# Exploring a nanobody's interface with a DUF2255 protein

The target is a DUF2255 family protein from Actinomycetes: MTPEELTLVCAAEELEIAARRWTPIWVVCVGAHPYVRSWYRRDTGWFAHVLKAGRAAVRVPGLQIDVTVEDIGALPAGLRSDIDAAYRTKYGRYGAGGVGPMVTDAAAATTLRLS

The starting design is a 124-residue nanobody: QVQLVESGGGLVQPGGSLRLSCAASGFTFTHYTMNWVRQPPGKGLEWVSAITGSGASTYYADSVEGRFTIIRDNDKKMVYLQMTSLKTEDTAVYYCARVFPGQGFDFYEYIEPEGQGTQVTVSS

Folding the sequences together gives this model.
């Protein structure tokens, strides 16, 4: 992902990820990498789909690219607190009911790094 | 308090049409993706359709694509489902549901219906 592509991805309010269909999800950036979460389960939905493939098409306004995905929820969570903070900063305006589900232990277990 | 009130269901013959309505109150309506989900007799919830907070994007389950249209009116805080070419397998209780924009469409299994729903029965 080029610096220009990263800028567009990180600035987007929502990122669409292609699983069975284009699915709008939140995206945050920590350092030079975007991260996405599904708060639900690791074995269903768009998360399971893209994790099994190891790759996905993503799009934001002005950009559509293919990315590789890395399962961060299966690694030691040294980045967990930074990613949680990024969600609170970017999406905190949706209130307690909006951002809260995305910063739980369950949401952390469904974290992918995009590259 | 959050309220979602569904209406417009009824008995219709195969090939018929209905328009469902959902009146929303008690939350910032434009912040949420609104969805229709349905519960066929003796089955769990199925996702049907979604519309983003602005109304700019709509999404449909494969089984209803081309037959159903989701619409929202942000001024009136209403969501509609225009159903056409109805089939017996569309028979269900229909609920509207709000979904946080960041969560995708896969978590409706965690959301208990907030309203009573509206019954659609497609029978010859």

Each chain is numbered sequentially, without an antibody numbering scheme. All structures and effects on binding are computed estimates, not measurements.

The nanobody leans mainly on its long third binding loop. F100 rests against target G97, G98 and P101, while the binder's own P101 meets target W26 and Y94. Q103 touches target W39, F105 covers target T23 and P24, and D106 hydrogen-bonds to the backbone of target W46. F107, E109 and Y110 gather around target Y40.

Outside this loop, H31 touches target Y94, Y59 hydrogen-bonds to target E16, and W47, Y60 and D62 engage target R21. This design is the current lead until a mutant surpasses it.

## Y59R+F100P+Y110D

With Y59R+F100P+Y110D in place, predicted binding is far weaker than for the current lead. The mutant has no reliable pose, perhaps because it gives up aromatic rings that lie against target P24, G98 and Y40.

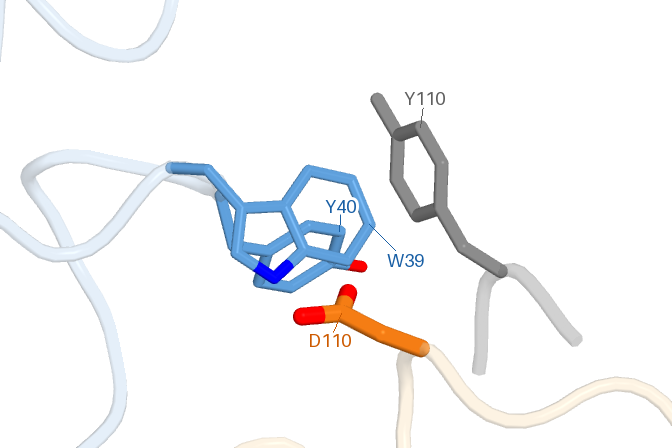
Y110D is overlaid on the lead's pose near target W39 and Y40, with the old side chain gray, the new one orange and the target blue. The close-ups each come from a single predicted structure, whose polar contacts are dashed; the discussion ignores those that don't recur across predictions.

## H31I+G102W+Y110W

H31I+G102W+Y110W is expected to weaken the complex. Binder G102 only grazes target I25, W26, R37 and M102, but light contact need not mean room for tryptophan. The new contacts are uncertain.

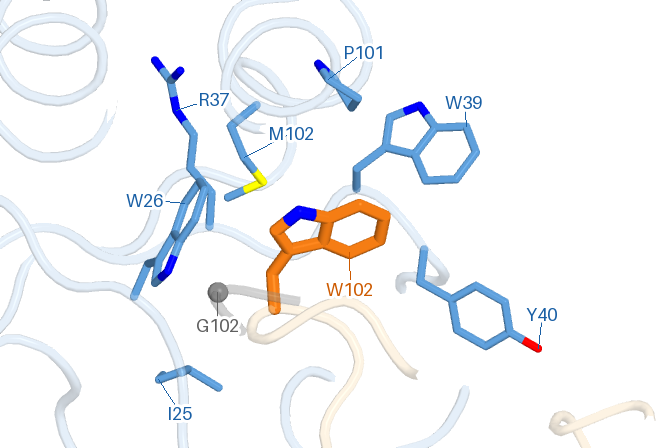
G102W is shown with target I25, W26, R37 and M102.

## Y59R+F105I+Y110F

Carrying Y59R+F105I+Y110F, the modelled complex appears far less stable, with no clear docking. Arginine could in principle pair with target E16, but tyrosine offers both a hydrogen bond and a ring against target P24.

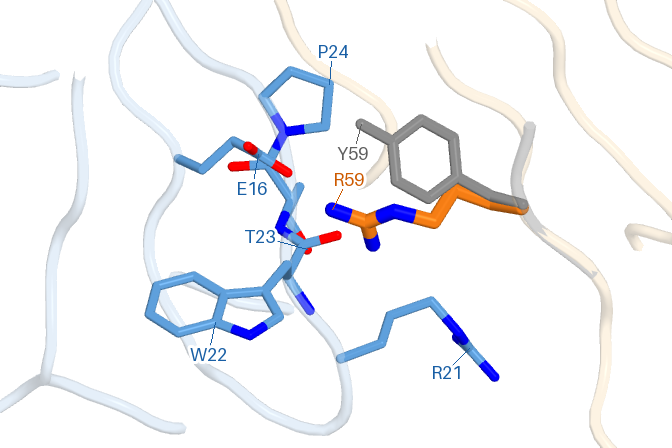
Y59R is overlaid on the lead's pose near target E16 and P24.

## G102M+E109F+Y110D

The G102M+E109F+Y110D mutant is predicted to be a much weaker binder. Its placement is unresolved, though added bulk at binder position 102 or disturbed packing around target Y40 could contribute.

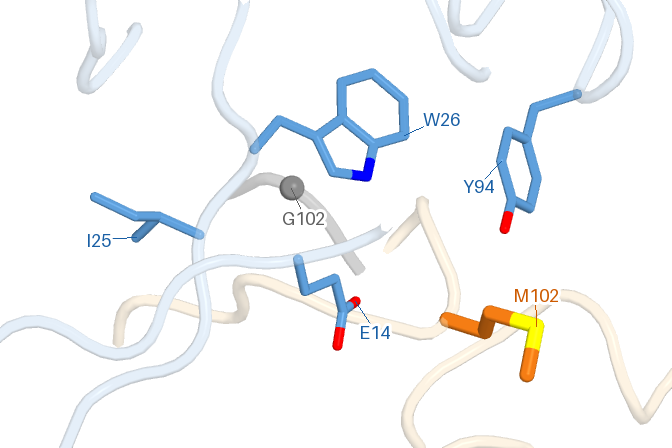
G102M is overlaid on the lead's pose near target I25 and W26.

## Q103W+G104F+E109Y

Against this target, Q103W+G104F+E109Y is computed to bind far worse. No dependable pose emerges. The new rings may crowd the loop where Q103 meets target W39 and G104 skims target T23 to I25.

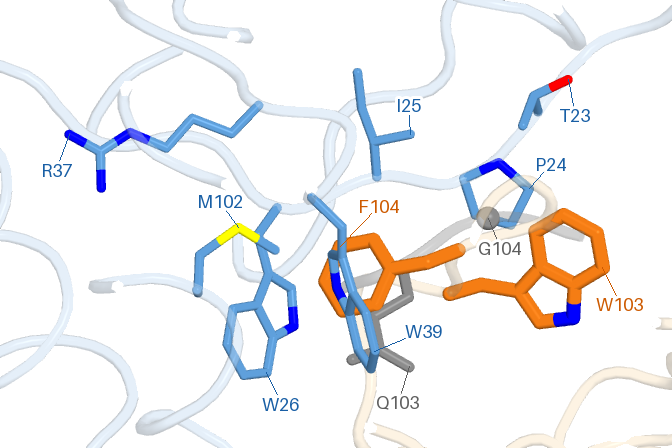
Q103W+G104F is shown with target T23, P24, I25 and W39.

## F105Y+D106T+F107Y

The F105Y+D106T+F107Y change seems to hurt predicted binding badly. The tyrosines add hydroxyls to packed rings, and threonine may not reproduce aspartate's bond to target W46. Without a trustworthy pose, both explanations stay tentative.

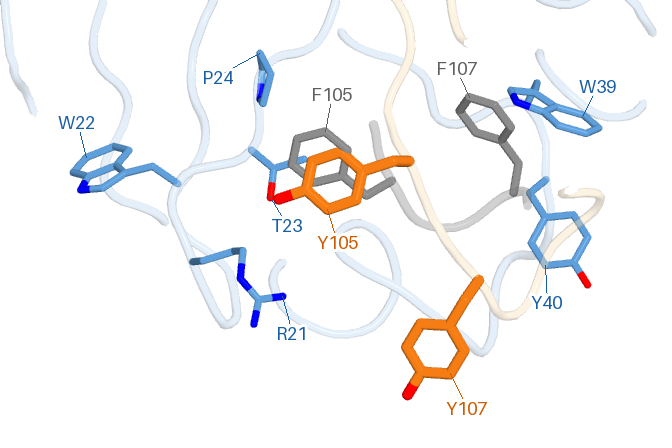
F105Y+F107Y is overlaid on the lead's pose near target T23, P24 and Y40.

## F100M+P101L+Q103P

With F100M+P101L+Q103P in place, modelled binding is far weaker and the pose uncertain. Proline restricts the backbone, so removing one and adding another may reshape the stretch facing target G98, W26 and W39.

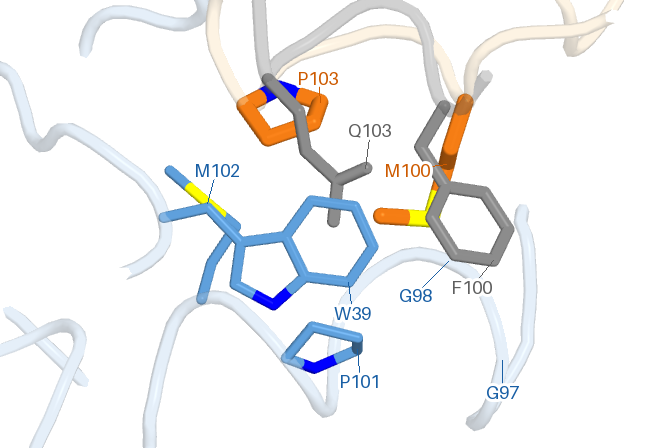
F100M+Q103P is shown with target W39, G98 and P101.

## Y59R+F100N+G104N

Y59R+F100N+G104N is expected to weaken the complex greatly. Its contacts cannot be assigned, but polar side chains plausibly substitute poorly for the rings on target P24 and the helix around target G98.

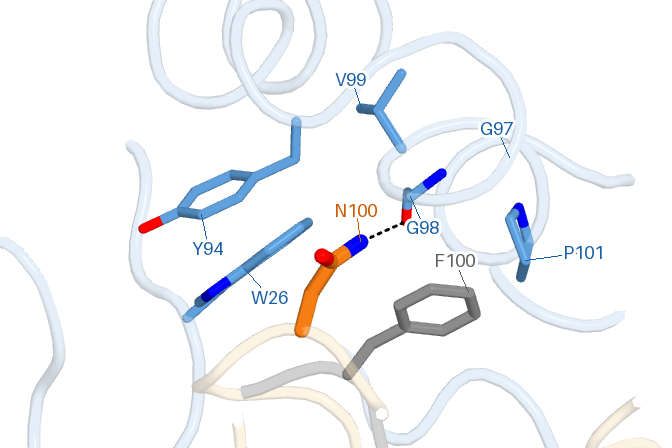
F100N is shown with target G97, G98 and P101.

## H31A+F100Q+G102Y

Carrying H31A+F100Q+G102Y, the predicted complex appears much less stable and has no settled arrangement. The cost may come from removing rings that touch target Y94 and G98, or from enlarging the loop's glycine.

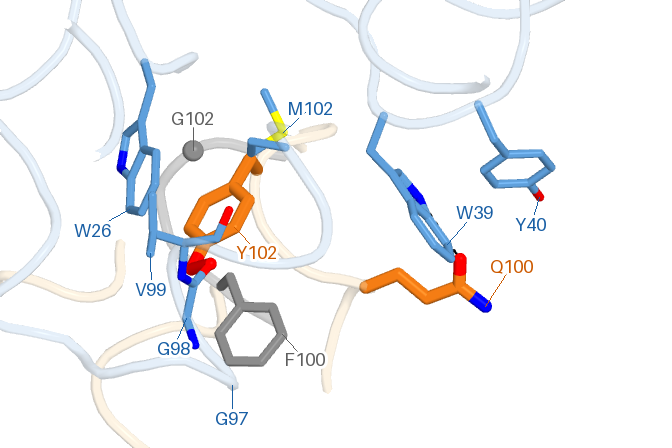
F100Q+G102Y is shown with target W26, W39 and G98.

## F100L+Q103W+Y110V

The F100L+Q103W+Y110V mutant is modelled as a weaker binder. It shrinks side chains facing target G98 and Y40 and enlarges the one at target W39. An uncertain pose leaves the cause open.

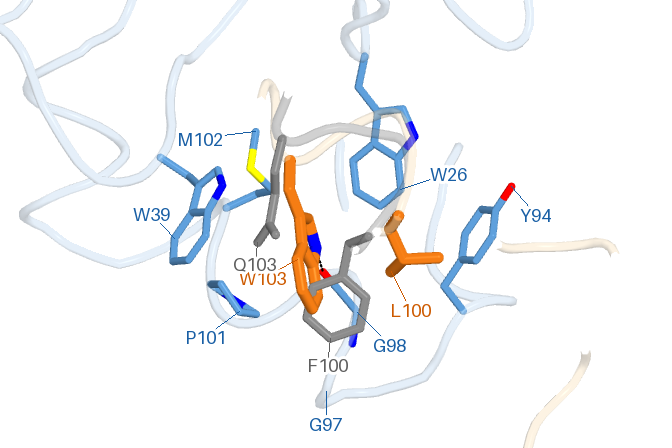
F100L+Q103W is shown with target W39, G98 and P101.

## F100M+P101L+F107D

Against this target, F100M+P101L+F107D is predicted to bind better, and it becomes the current lead. M100 still touches target G98, and L101 target Y94. Where F107 lay on target Y40, D107 meets target T44 and G45 and hydrogen-bonds to the latter's backbone.

Binder G102 also gains a backbone-to-backbone hydrogen bond with target W26, and the backbone of F105 bonds to target T23. The loop seems to trade some packing for polar contacts, though no single replacement can take the credit.

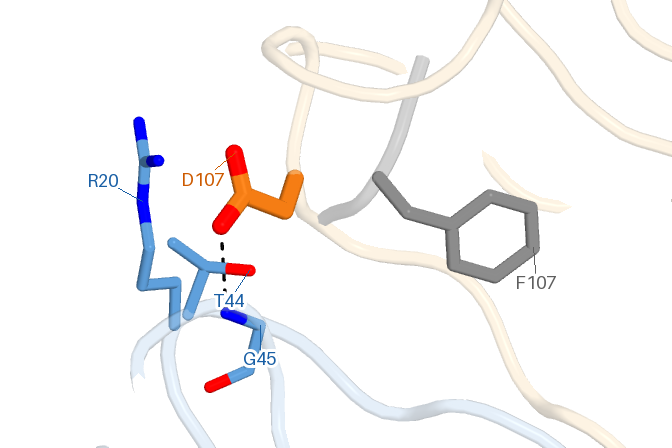
F107D is shown near target R20, T44 and G45, with the old binder overlaid on the new pose.

## Q103P+D107Y+Y110L

The Q103P+D107Y+Y110L change seems to hurt computed binding severely. No convincing pose results. Tyrosine probably forfeits aspartate's bond to target G45, and leucine removes a ring that now rests on target R41.

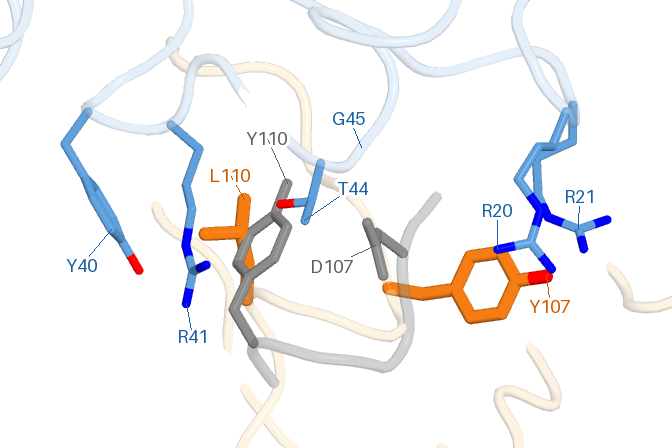
D107Y+Y110L is overlaid on the lead's pose near target R41, T44 and G45.

## T52S+A56G+Q103P

With T52S+A56G+Q103P in place, predicted binding is stronger, and all three replacements join the current lead. T52 merely brushed target P24, whereas S52 sits against it and hydrogen-bonds to target E14. Binder position 56 makes no steady contact either way. P103 keeps target W39, adds target S38 and M102, and bonds through its backbone to target W46.

The pose shifts. H31 and L101 leave target Y94, W47 leaves target R21, and H31 now meets target W26 and bonds to the backbones of target Y91 and G98. Since Q103P also appears in two losing mutants, its value probably depends on the accompanying residues.

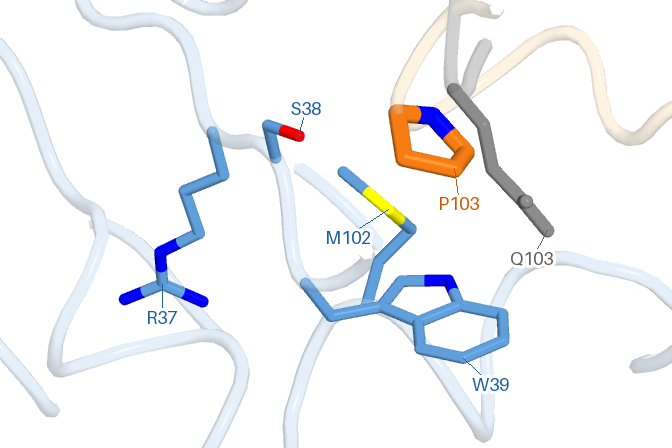
Q103P is shown with target S38, W39 and M102.

## G102D+Y108H+Y110W

G102D+Y108H+Y110W is expected to weaken the complex sharply relative to the new lead. Although the pose is unclear, aspartate may disrupt the backbone pairing with target W26, and histidine may pack less well on target R21.

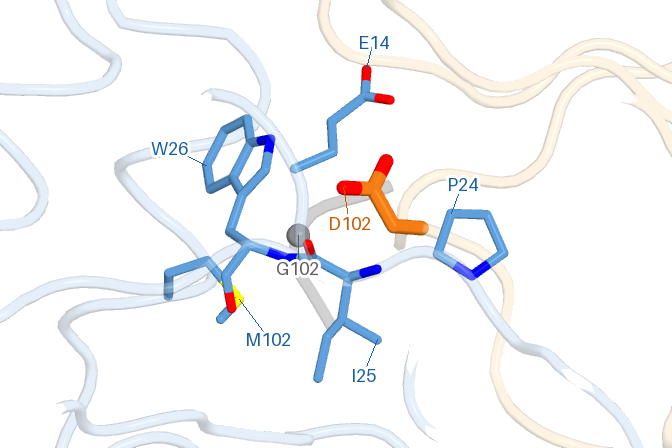
G102D is overlaid on the lead's pose near target E14, I25 and W26.

## P103R+D107P+Y110R

Carrying P103R+D107P+Y110R, the modelled complex appears far less stable and cannot be placed reliably. In the current lead, D107 forms a salt bridge with target R20, which proline cannot make. Arginine may also fit poorly in P103's place beside target W39.

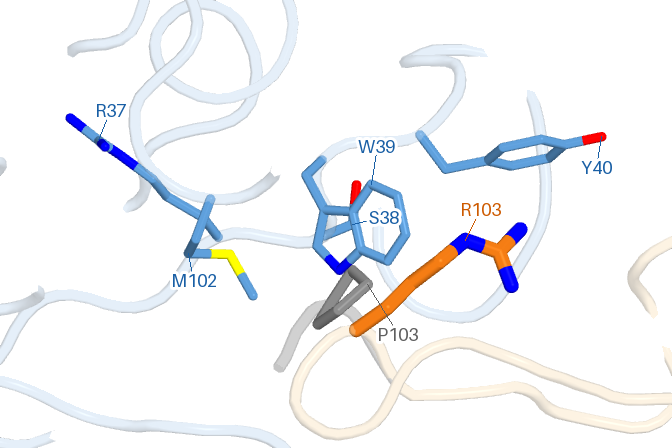
P103R is shown with target R37, S38 and W39.

## S57R+L101N+G102A

The S57R+L101N+G102A mutant is predicted to be a far weaker binder. Its geometry is doubtful, but it may lose S57's hydrogen bond to target E16 and L101's nonpolar packing on target P24 and W26.

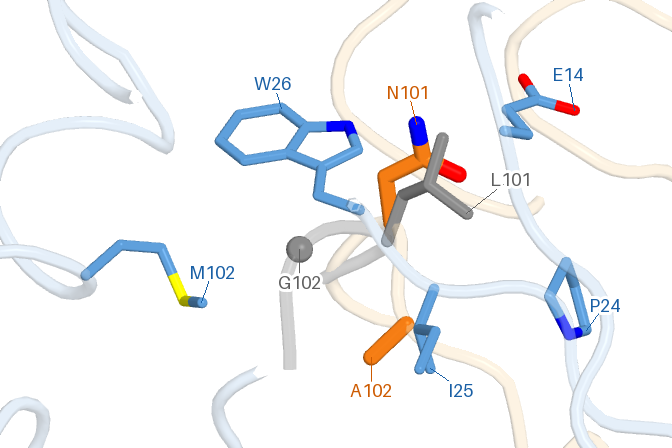
L101N+G102A is overlaid on the lead's pose near target E14, P24 and W26.

## H31S+M100L+P103D

Against this target, H31S+M100L+P103D is computed to bind about as well as the current lead, which is retained. The pose shifts, putting S31 and L100 on target W39, while D103 only skims target Y40 and R41. Binder G102 loses its bond to target W26. New contacts from binder T28 to target G98 and binder T30 to target Y94 may compensate.

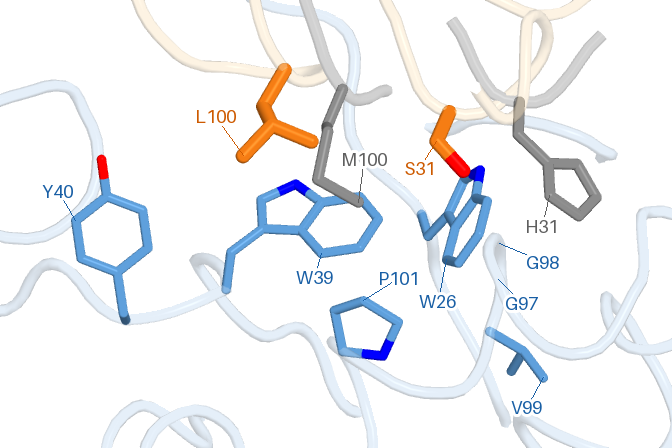
H31S+M100L is shown with target W26, W39 and G98.

## S54V+S57H+D107I

The S54V+S57H+D107I change seems to hurt predicted binding greatly, leaving no credible pose. The original residues bond to target E14, E16 and R20, respectively. Valine and isoleucine side chains cannot satisfy such charged partners, which may explain the drop.

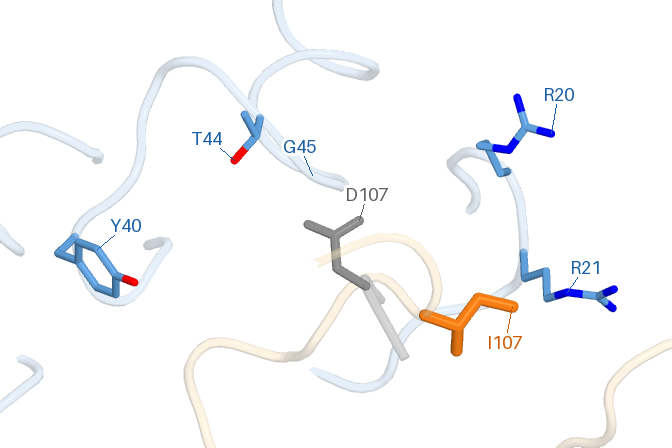
D107I is shown with target R20, R21 and T44.

## M100F+D106A+D107I

With M100F+D106A+D107I in place, modelled binding is far weaker and the docking uncertain. Removing both aspartates probably sacrifices their links to target W46 and R20. The restored phenylalanine might also suit the shifted pose less well than flexible methionine.

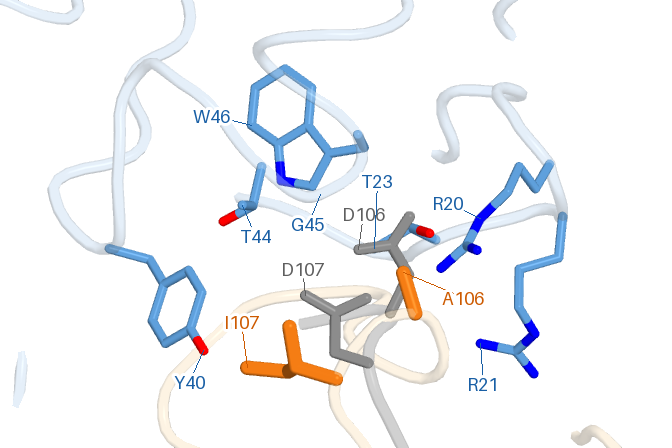
D106A+D107I is overlaid on the lead's pose near target R20, G45 and W46.

## The final design and what the target favors

The best design carries T52S+A56G+F100M+P101L+Q103P+F107D: QVQLVESGGGLVQPGGSLRLSCAASGFTFTHYTMNWVRQPPGKGLEWVSAISGSGGSTYYADSVEGRFTIIRDNDKKMVYLQMTSLKTEDTAVYYCARVMLGPGFDDYEYIEPEGQGTQVTVSS

It is predicted to bind far better than the start, with moderate confidence in its interface.

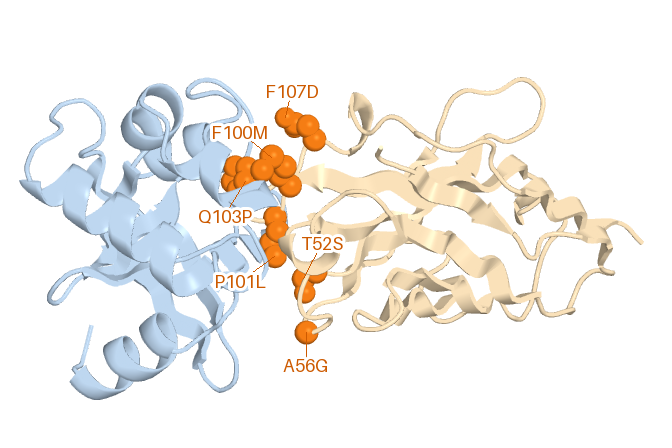
The final complex shows the target in pale blue, the binder in pale orange and the replaced side chains as orange spheres.

The predictions favor hydroxyl-bearing binder residues opposite the target's acidic patch: S52 and S54 for target E14, and S57 and Y59 for target E16. Around target W26 and W39, they favor nonpolar M100, L101 and P103, with G102 pairing backbone to backbone and H31 bonding to the nearby helices. They also favor aspartates at binder positions 106 and 107, for the backbone of target W46 and the charge of target R20. The rings of F105 and Y108 complete the interface on target Y40 and R21.

The predictions argue against adding a side chain at binder position 102, removing either aspartate, or putting arginine at 57 or 59. Every mutant that replaces binder Y110 also loses, although its final contacts offer no explanation. Because the replacements always come in groups, these preferences describe combinations more securely than single residues.